# A nanobody against a grass gamma-soluble NSF attachment protein

The starting design is a 126-residue nanobody (VHH) modelled on a mostly helical patch of gamma-soluble NSF attachment protein from Poaceae, possibly one domain of it.

Target sequence: VPCVQAYLSAIIIYLYAHDFQQAQKCYNDCSEVQGFLSSDQNRCAMKLLSAYEEGDAEEIKRAAQSSAINHLDHVVIRLARKLPTGDLQAIKKDVGGDDGDSLDEDDLT

Starting design: DVQLVESGGGLVQAGGSLRVSCAASGRTSGTLLMGWFRQAPGKEREFVAAIGWLLGRTYYADSVKGRFTISRDSAKNTVYLQMNSLKPEDTAVYYCAATDGVKKLPPSSEEIYDYWGQGTQVTVSS

A model of the two together, with the target as the first chain:
């Protein structure tokens, strides 16, 4: 159902942004949607949220590869594969302030 | 960063009840766990209870299971510890603690908590 896929996508986006407050709120809002509680999208969301809550980086990676995510938009699938598993402050420092115009393959050397 | 402020401590008779609160402010969006520790005079600080912010899973030390209940109000960024059937052994300073980001260790490990409150005194008289 497209509605439940949109909720799973939103949860992934919030997790990527380290906004666990909004991820929790989104998940609570989903629980009132007909059909979500029995869906594969709910099972995937539960696995992701549980893994984050328990600090299980390997399970975050495994849940991000589940089949429910593979049906989402390509941008969201990409975000799921890049889900952060470290300290929020370190990740925010890395993300801040760059639009990416200056990056290319030469920066690797 | 995150500031934690405890309230609700006090003096209570054995067998009584007390509720302590911990309000979080500042950059709380990255907090995944909040919990309570306590330290009695002459003892090491020990884990009491914790609650997860995403799913609301609760964790308790064996010494308080069945007597204490941890809960949260997500809209207020506040955690509560309802303490029932209090014993003199529960006398301690109760500290609120919160994580900063994803941590691999169990909620009972002091090492995962990056922010701590000043503590609130709970005294249980016999």
């Amino acid at each position: 159902v497209p509605c439940v896929q949109a909720y799973l996508s939103a949860i992934i986006i919030y997790l990527y942004a380290h906004d666990f407050q909004q991820a929790q709120k989104c998940y609570n809002d989903c629980s009132e949607v007909q059909g979500f509680l029995s869906s594969d999208q709910n099972r995937c969301a539960m696995k992701l949220l549980s893994a984050y809550e328990e600090g299980d980086a390997e399970e975050i990676k495994r849940a991000a590869q589940s089949s429910a995510i593979n049906h989402l938009d390509h941008v969201v699938i990409r975000l799921a594969r890049k889900l952060p598993t470290g300290d929020l402050q370190a990740i925010k420092k890395d993300v801040g302030g760059d639009d990416g115009d200056s990056l290319d393959e030469d920066d690797l050397t | 960063d995150v500031q934690l402020v405890e309230s609700g401590g006090g003096l209570v008779q054995a067998g009584g009840s007390l509720r302590v609160s911990c309000a979080a402010s500042g950059r709380t969006s990255g907090t995944l766990l909040m919990g309570w520790f306590r330290q009695a005079p002459g003892k090491e600080r020990e884990f009491v209870a914790a609650i997860g912010w995403l799913l609301g899973r609760t964790y308790y030390a064996d010494s308080v299971k069945g007597r204490f209940t941890i809960s949260r109000d997500s809209a207020k960024n506040t955690v509560y510890l309802q303490m029932n059937s209090l014993k003199p052994e529960d006398t301690a300073v109760y500290y609120c603690a919160a994580t900063d980001g994803v941590k691999k260790l169990p909620p009972s490990s002091e090492e995962i908590y990056d922010y701590w409150g000043q503590g609130t005194q709970v005294t249980v008289s016999s």

Numbering is sequential along each chain, not an antibody scheme. Nothing is measured in a lab: structures and outcomes alike are computed.

CDR1 lies along target D19, F20 and Q21. In CDR2, L54 packs against target F20, Q24 and L49, and L55 against target Y27, L49 and S50. The loop's backbone hydrogen-bonds to target E53, and its R57 forms a salt bridge with target E54. In CDR3, V102 rests on target Y52, G55 and T85, and K103 pairs with target D87. Each mutant is compared with its parent, the best design so far.

## 1. G30S, T31L and L32R

With G30S, T31L and L32R applied, predicted binding is enhanced. In CDR1, S30 packs against target H18 and F20, which glycine only grazed, while L31 makes little contact. R32 keeps leucine's contact with target F20 and adds packing and a hydrogen bond to the backbone of target E53. Arginine's long stem and polar tip plausibly suit this mixed surface, though no substitution is isolated. This mutant becomes the parent.

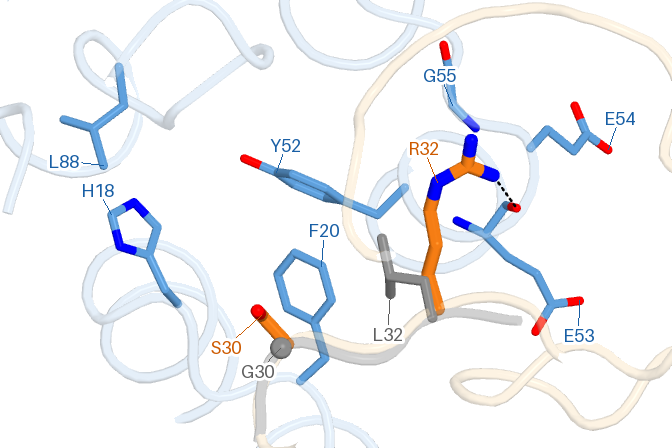
L32R and G30S near target H18, F20 and E53, with old side chains gray, new ones orange and target residues blue. Each close-up shows one of several predicted models, with close polar atoms joined by dashes; the text follows the consensus of the predictions, so the two can differ.

## 2. L55N

The predicted verdict on L55N is greatly reduced binding. The parent's L55 nestles among target Y27, M46, L49 and S50, whereas the mutant has no reliable pose. A polar amide is probably a poor match for this largely hydrophobic pocket. L55 stays.

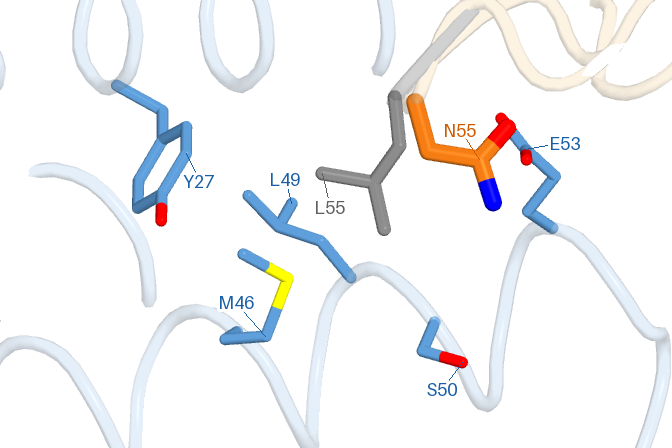
L55N overlaid on the parent's pose, with target Y27, M46, L49 and S50.

## 3. W53M

Carrying W53M, the binder is predicted to bind better than the parent. In CDR2, W53 made a backbone hydrogen bond to target E53, while M53 only brushes target Q24 and E53. Binder R32 gains packing on target G55. A slimmer side chain may let the loops settle, but the contacts do not clearly explain the gain. W53M is carried forward.

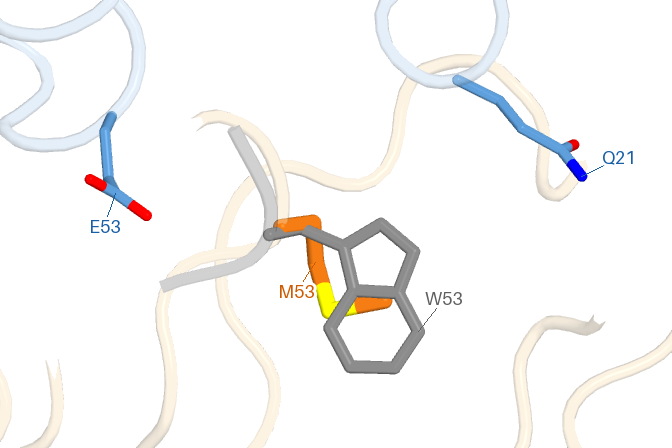
W53M beside target Q21 and E53.

## 4. S30G, R32M and K104R

For S30G, R32M and K104R, the modelled interface is much worse than the parent's. No dependable pose emerges. S30 packed on target H18, R32 hydrogen-bonded to the backbone of target E53, and K104 in CDR3 paired with target D56. Methionine cannot replace arginine's hydrogen bond, one possible cause among three. The parent stands.

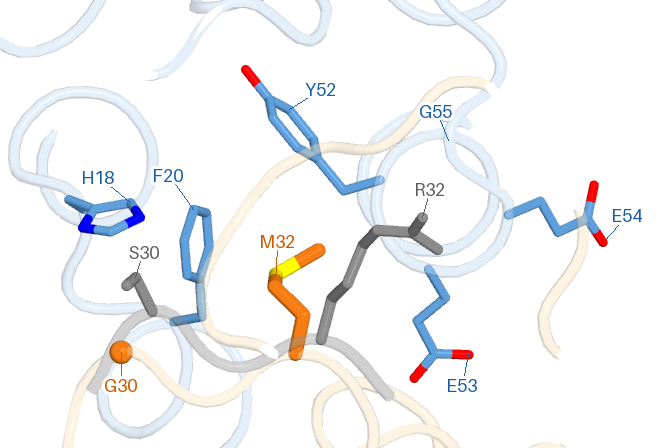
R32M and S30G near target H18, F20 and E53.

## 5. K103Y

If the binder acquires K103Y, the complex is expected to be less stable. Y103 packs on target K93, but the backbone hydrogen bonds from binder positions 103 and 104 to target G55 disappear. Binder R32 also loses packing on target E53 and G55. The ring may draw CDR3 away from its seat. K103 stays.

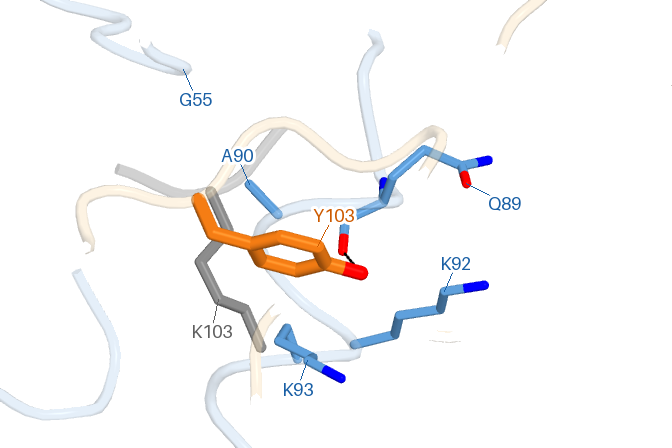
K103Y near target G55 and K93, with the parent overlaid on the new pose.

## 6. Y59V, T99V and V102L

The computed effect of Y59V, T99V and V102L on binding is positive. Binder positions 59 and 99 make no consistent target contact before or after. V102 packed on target Y52, G55, A57 and T85, while L102 keeps G55 and reaches I60 and P84. The longer side chain may fit these nonpolar residues better, though indirect help from the new valines is possible. All three enter the parent.

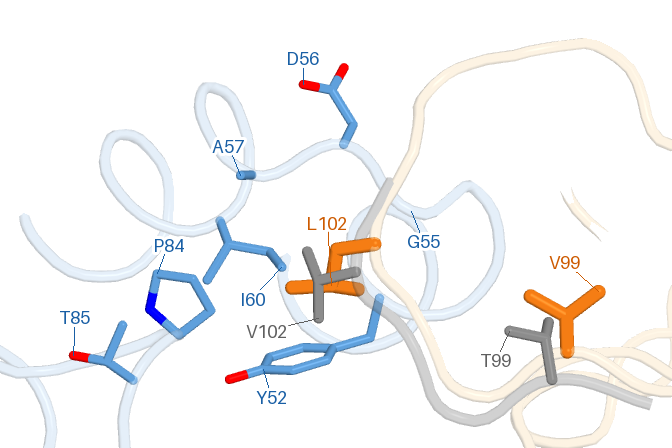
V102L and T99V, with target Y52, G55, I60 and P84.

## 7. M53R

With M53R applied, predicted binding is reduced. Unlike the lightly touching methionine, R53 packs on target F20 and Q21 and makes a backbone hydrogen bond to target E53. However, binder S29 loses target D19, R32 loses target G55, and framework N77 loses its hydrogen bond to target Q21. Arginine seems to gain contacts at the expense of others. M53 stays.

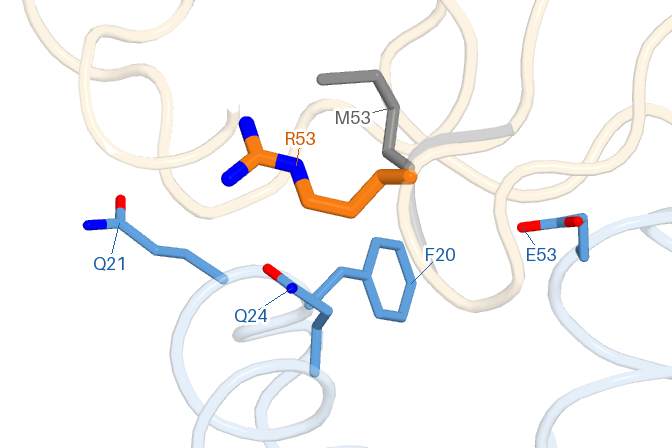
M53R among target F20, Q21, Q24 and E53.

## 8. S30K, L55F and R57S

The predicted verdict on S30K, L55F and R57S is much weaker binding. The mutant cannot be placed with confidence. Serine cannot reproduce R57's salt bridge to target E54, phenylalanine may crowd the leucine pocket, and lysine adds bulk beside target H18. Their shares cannot be separated, and none is kept.

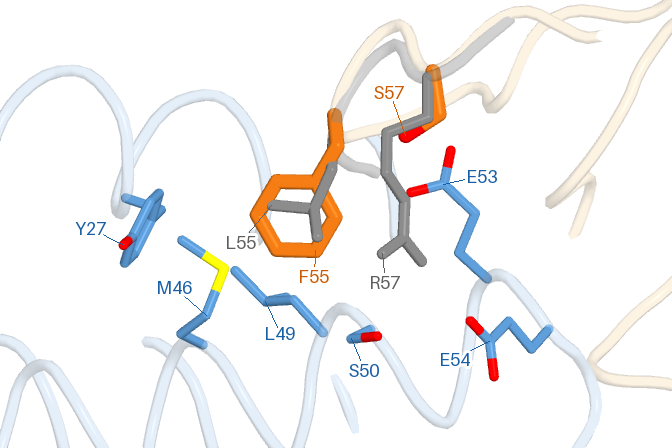
L55F and R57S overlaid on the parent's pose, with target Y27, L49, S50 and E54.

## 9. S30G, L55F and K103E

Carrying S30G, L55F and K103E, the binder is predicted to bind far worse, with no trustworthy pose. Glycine removes the side chain that met target H18, and phenylalanine again enlarges the pocket residue. Glutamate brings negative charge near target E54, which K103 only skimmed, so repulsion may contribute. The parent is unchanged.

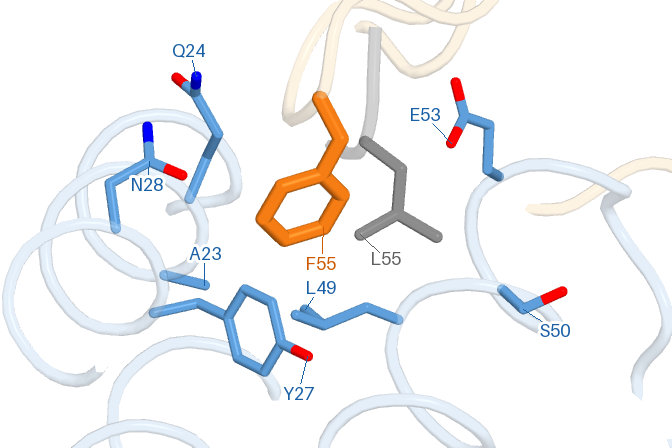
L55F overlaid on the parent's pose, with target Q24, Y27, L49 and S50.

## 10. S29P, L55I and G56D

For S29P, L55I and G56D, the modelled interface is worse than the parent's. P29 preserves serine's contacts, and D56 adds hydrogen bonds to target Q24 and E53. I55 still packs on target M46, L49 and S50 but misses Y27, and binder R57 loses its hydrogen bond to target S50. Isoleucine's branching may fit less well, or aspartate's charge may be unwelcome near target E53. None is retained.

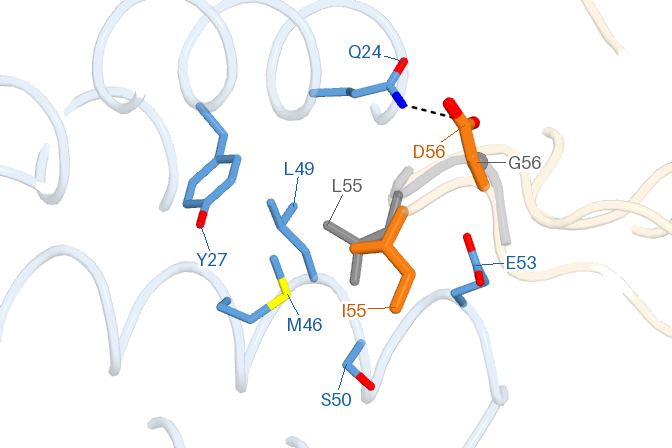
L55I and G56D near target Q24, Y27, L49 and E53.

## 11. R27I, G52R and K103I

If the binder acquires R27I, G52R and K103I, the complex is expected to be far less stable. No convincing pose is found. R27 had no steady target contact and K103 little. G52 in CDR2 sits just against target E53, where arginine may lack room despite its complementary charge, but this is not tested alone. The parent remains.

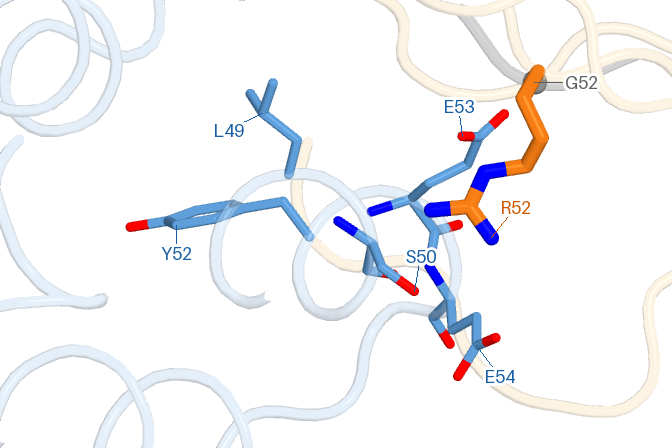
G52R overlaid on the parent's pose, with target Y52, E53 and E54.

## 12. R27N, G56N and K103Q

The computed effect of R27N, G56N and K103Q on binding is roughly neutral. Binder position 27 still lacks steady contact. N56 adds hydrogen bonds to target Q24 and E53, and Q103 a backbone hydrogen bond to target G55, while binder R57 loses its backbone bond to target E53. Neutral amides appear tolerated here, but the extra bonds bring no net gain, so the parent is kept.

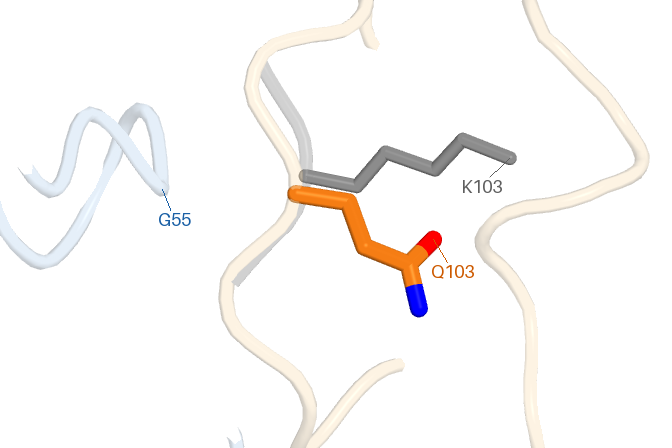
K103Q beside target G55.

## 13. R27I, M53V and L54R

With R27I, M53V and L54R applied, predicted binding is sharply reduced, and the pose is unreliable. R27 and M53 made little or no contact, whereas L54 packed against target F20, L49, Y52 and E53. Placing a charge in that mostly nonpolar site is the likeliest cause, though it is not isolated. The mutant is dropped.

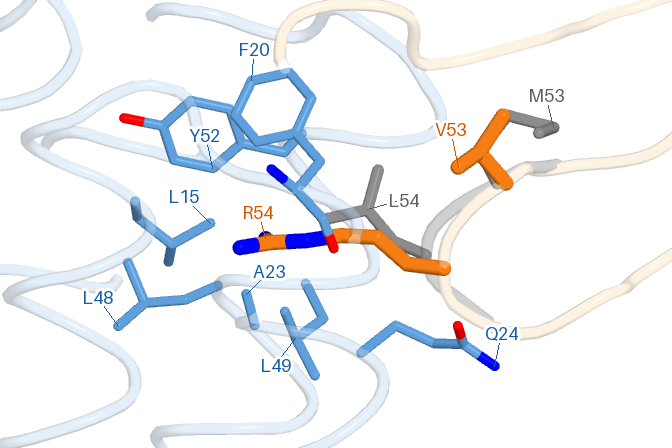
L54R and M53V overlaid on the parent's pose, with target F20, L49 and Y52.

## 14. T28S, S29N and L55F

The predicted verdict on T28S, S29N and L55F is much poorer binding. S28 loses only a faint contact with target Q21, and N29 keeps serine's contacts. F55 retains its backbone bond to target E53 and packing on M46, but loses target Y27, L49 and S50. The ring probably cannot seat as leucine does. The parent stands.

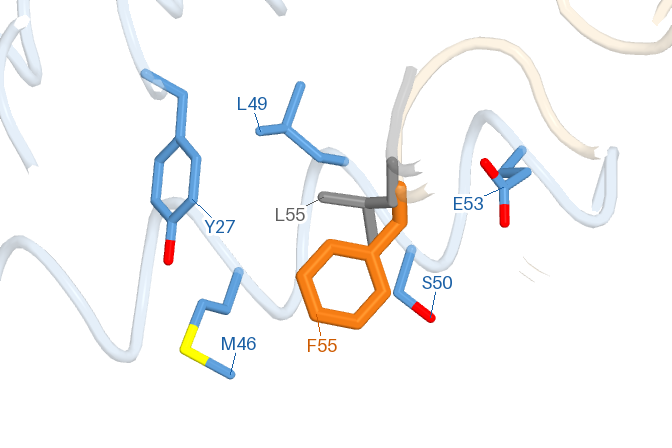
L55F with target Y27, M46, L49 and S50.

## 15. L55A

Carrying L55A, the binder is predicted to bind far worse than the parent. A55 keeps the backbone hydrogen bond to target E53 but loses all packing on target Y27, M46, L49 and S50. Binder R57 also loses its hydrogen bond to target S50. A methyl group appears too small to fill the pocket. L55 stays.

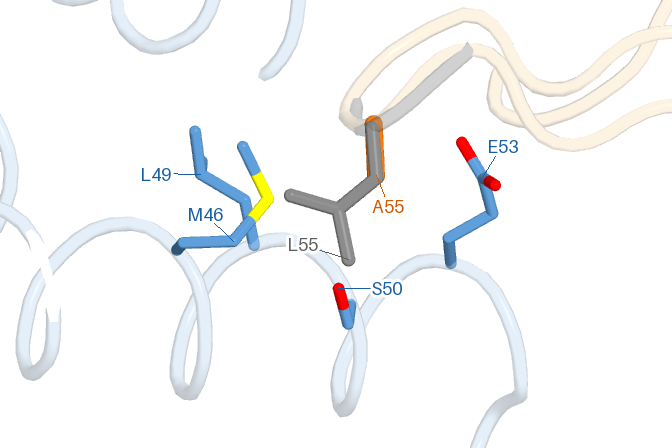
L55A near target M46, L49 and S50, with the parent overlaid on the new pose.

## 16. S30N, G56L and R57P

For S30N, G56L and R57P, the modelled interface is much worse, with no credible pose. Proline removes R57's salt bridge to target E54 and its hydrogen bond to target S50, and may distort CDR2. Added bulk from N30 near target H18 or L56 near target E53 could also contribute. None is kept.

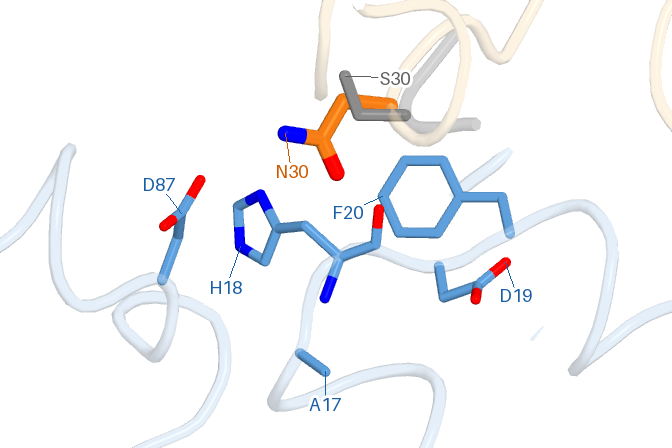
S30N overlaid on the parent's pose, with target H18, D19 and F20.

## What the predictions favor

The best design is mutant 6, which carries G30S, T31L, L32R, W53M, Y59V, T99V and V102L. It has a confidently modelled interface and is predicted to bind far better than the start.

Final design: DVQLVESGGGLVQAGGSLRVSCAASGRTSSLRLMGWFRQAPGKEREFVAAIGMLLGRTVYADSVKGRFTISRDSAKNTVYLQMNSLKPEDTAVYYCAAVDGLKKLPPSSEEIYDYWGQGTQVTVSS

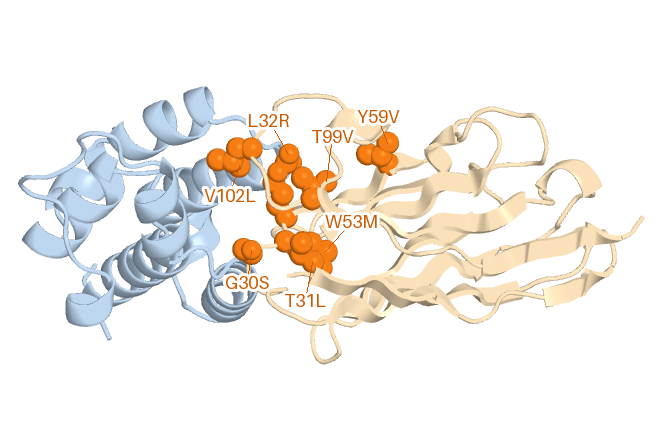
The final complex, with the target pale blue, the binder pale orange and side chains that differ from the start as orange spheres.

The predictions most clearly favor leucine at binder position 55, filling the pocket of target Y27, M46, L49 and S50. Asparagine and alanine each do far worse alone, and every mutant with phenylalanine or isoleucine there also declines. At binder position 53, methionine beats tryptophan and arginine despite making little contact.

Evidence from combined substitutions is less direct. It favors nonpolar L54 against target F20, L49 and Y52, and L102 against target I60 and P84. It also favors small S30 beside target H18, R32 reaching the backbone of target E53, and positive R57 and K104 opposite target E54 and D56. Framework R72 and N77 add hydrogen bonds to target Q24 and Q21.

The predictions argue against tyrosine at binder position 103 and, more tentatively, against charge at 54, bulk at 52 and losing the arginine at 57.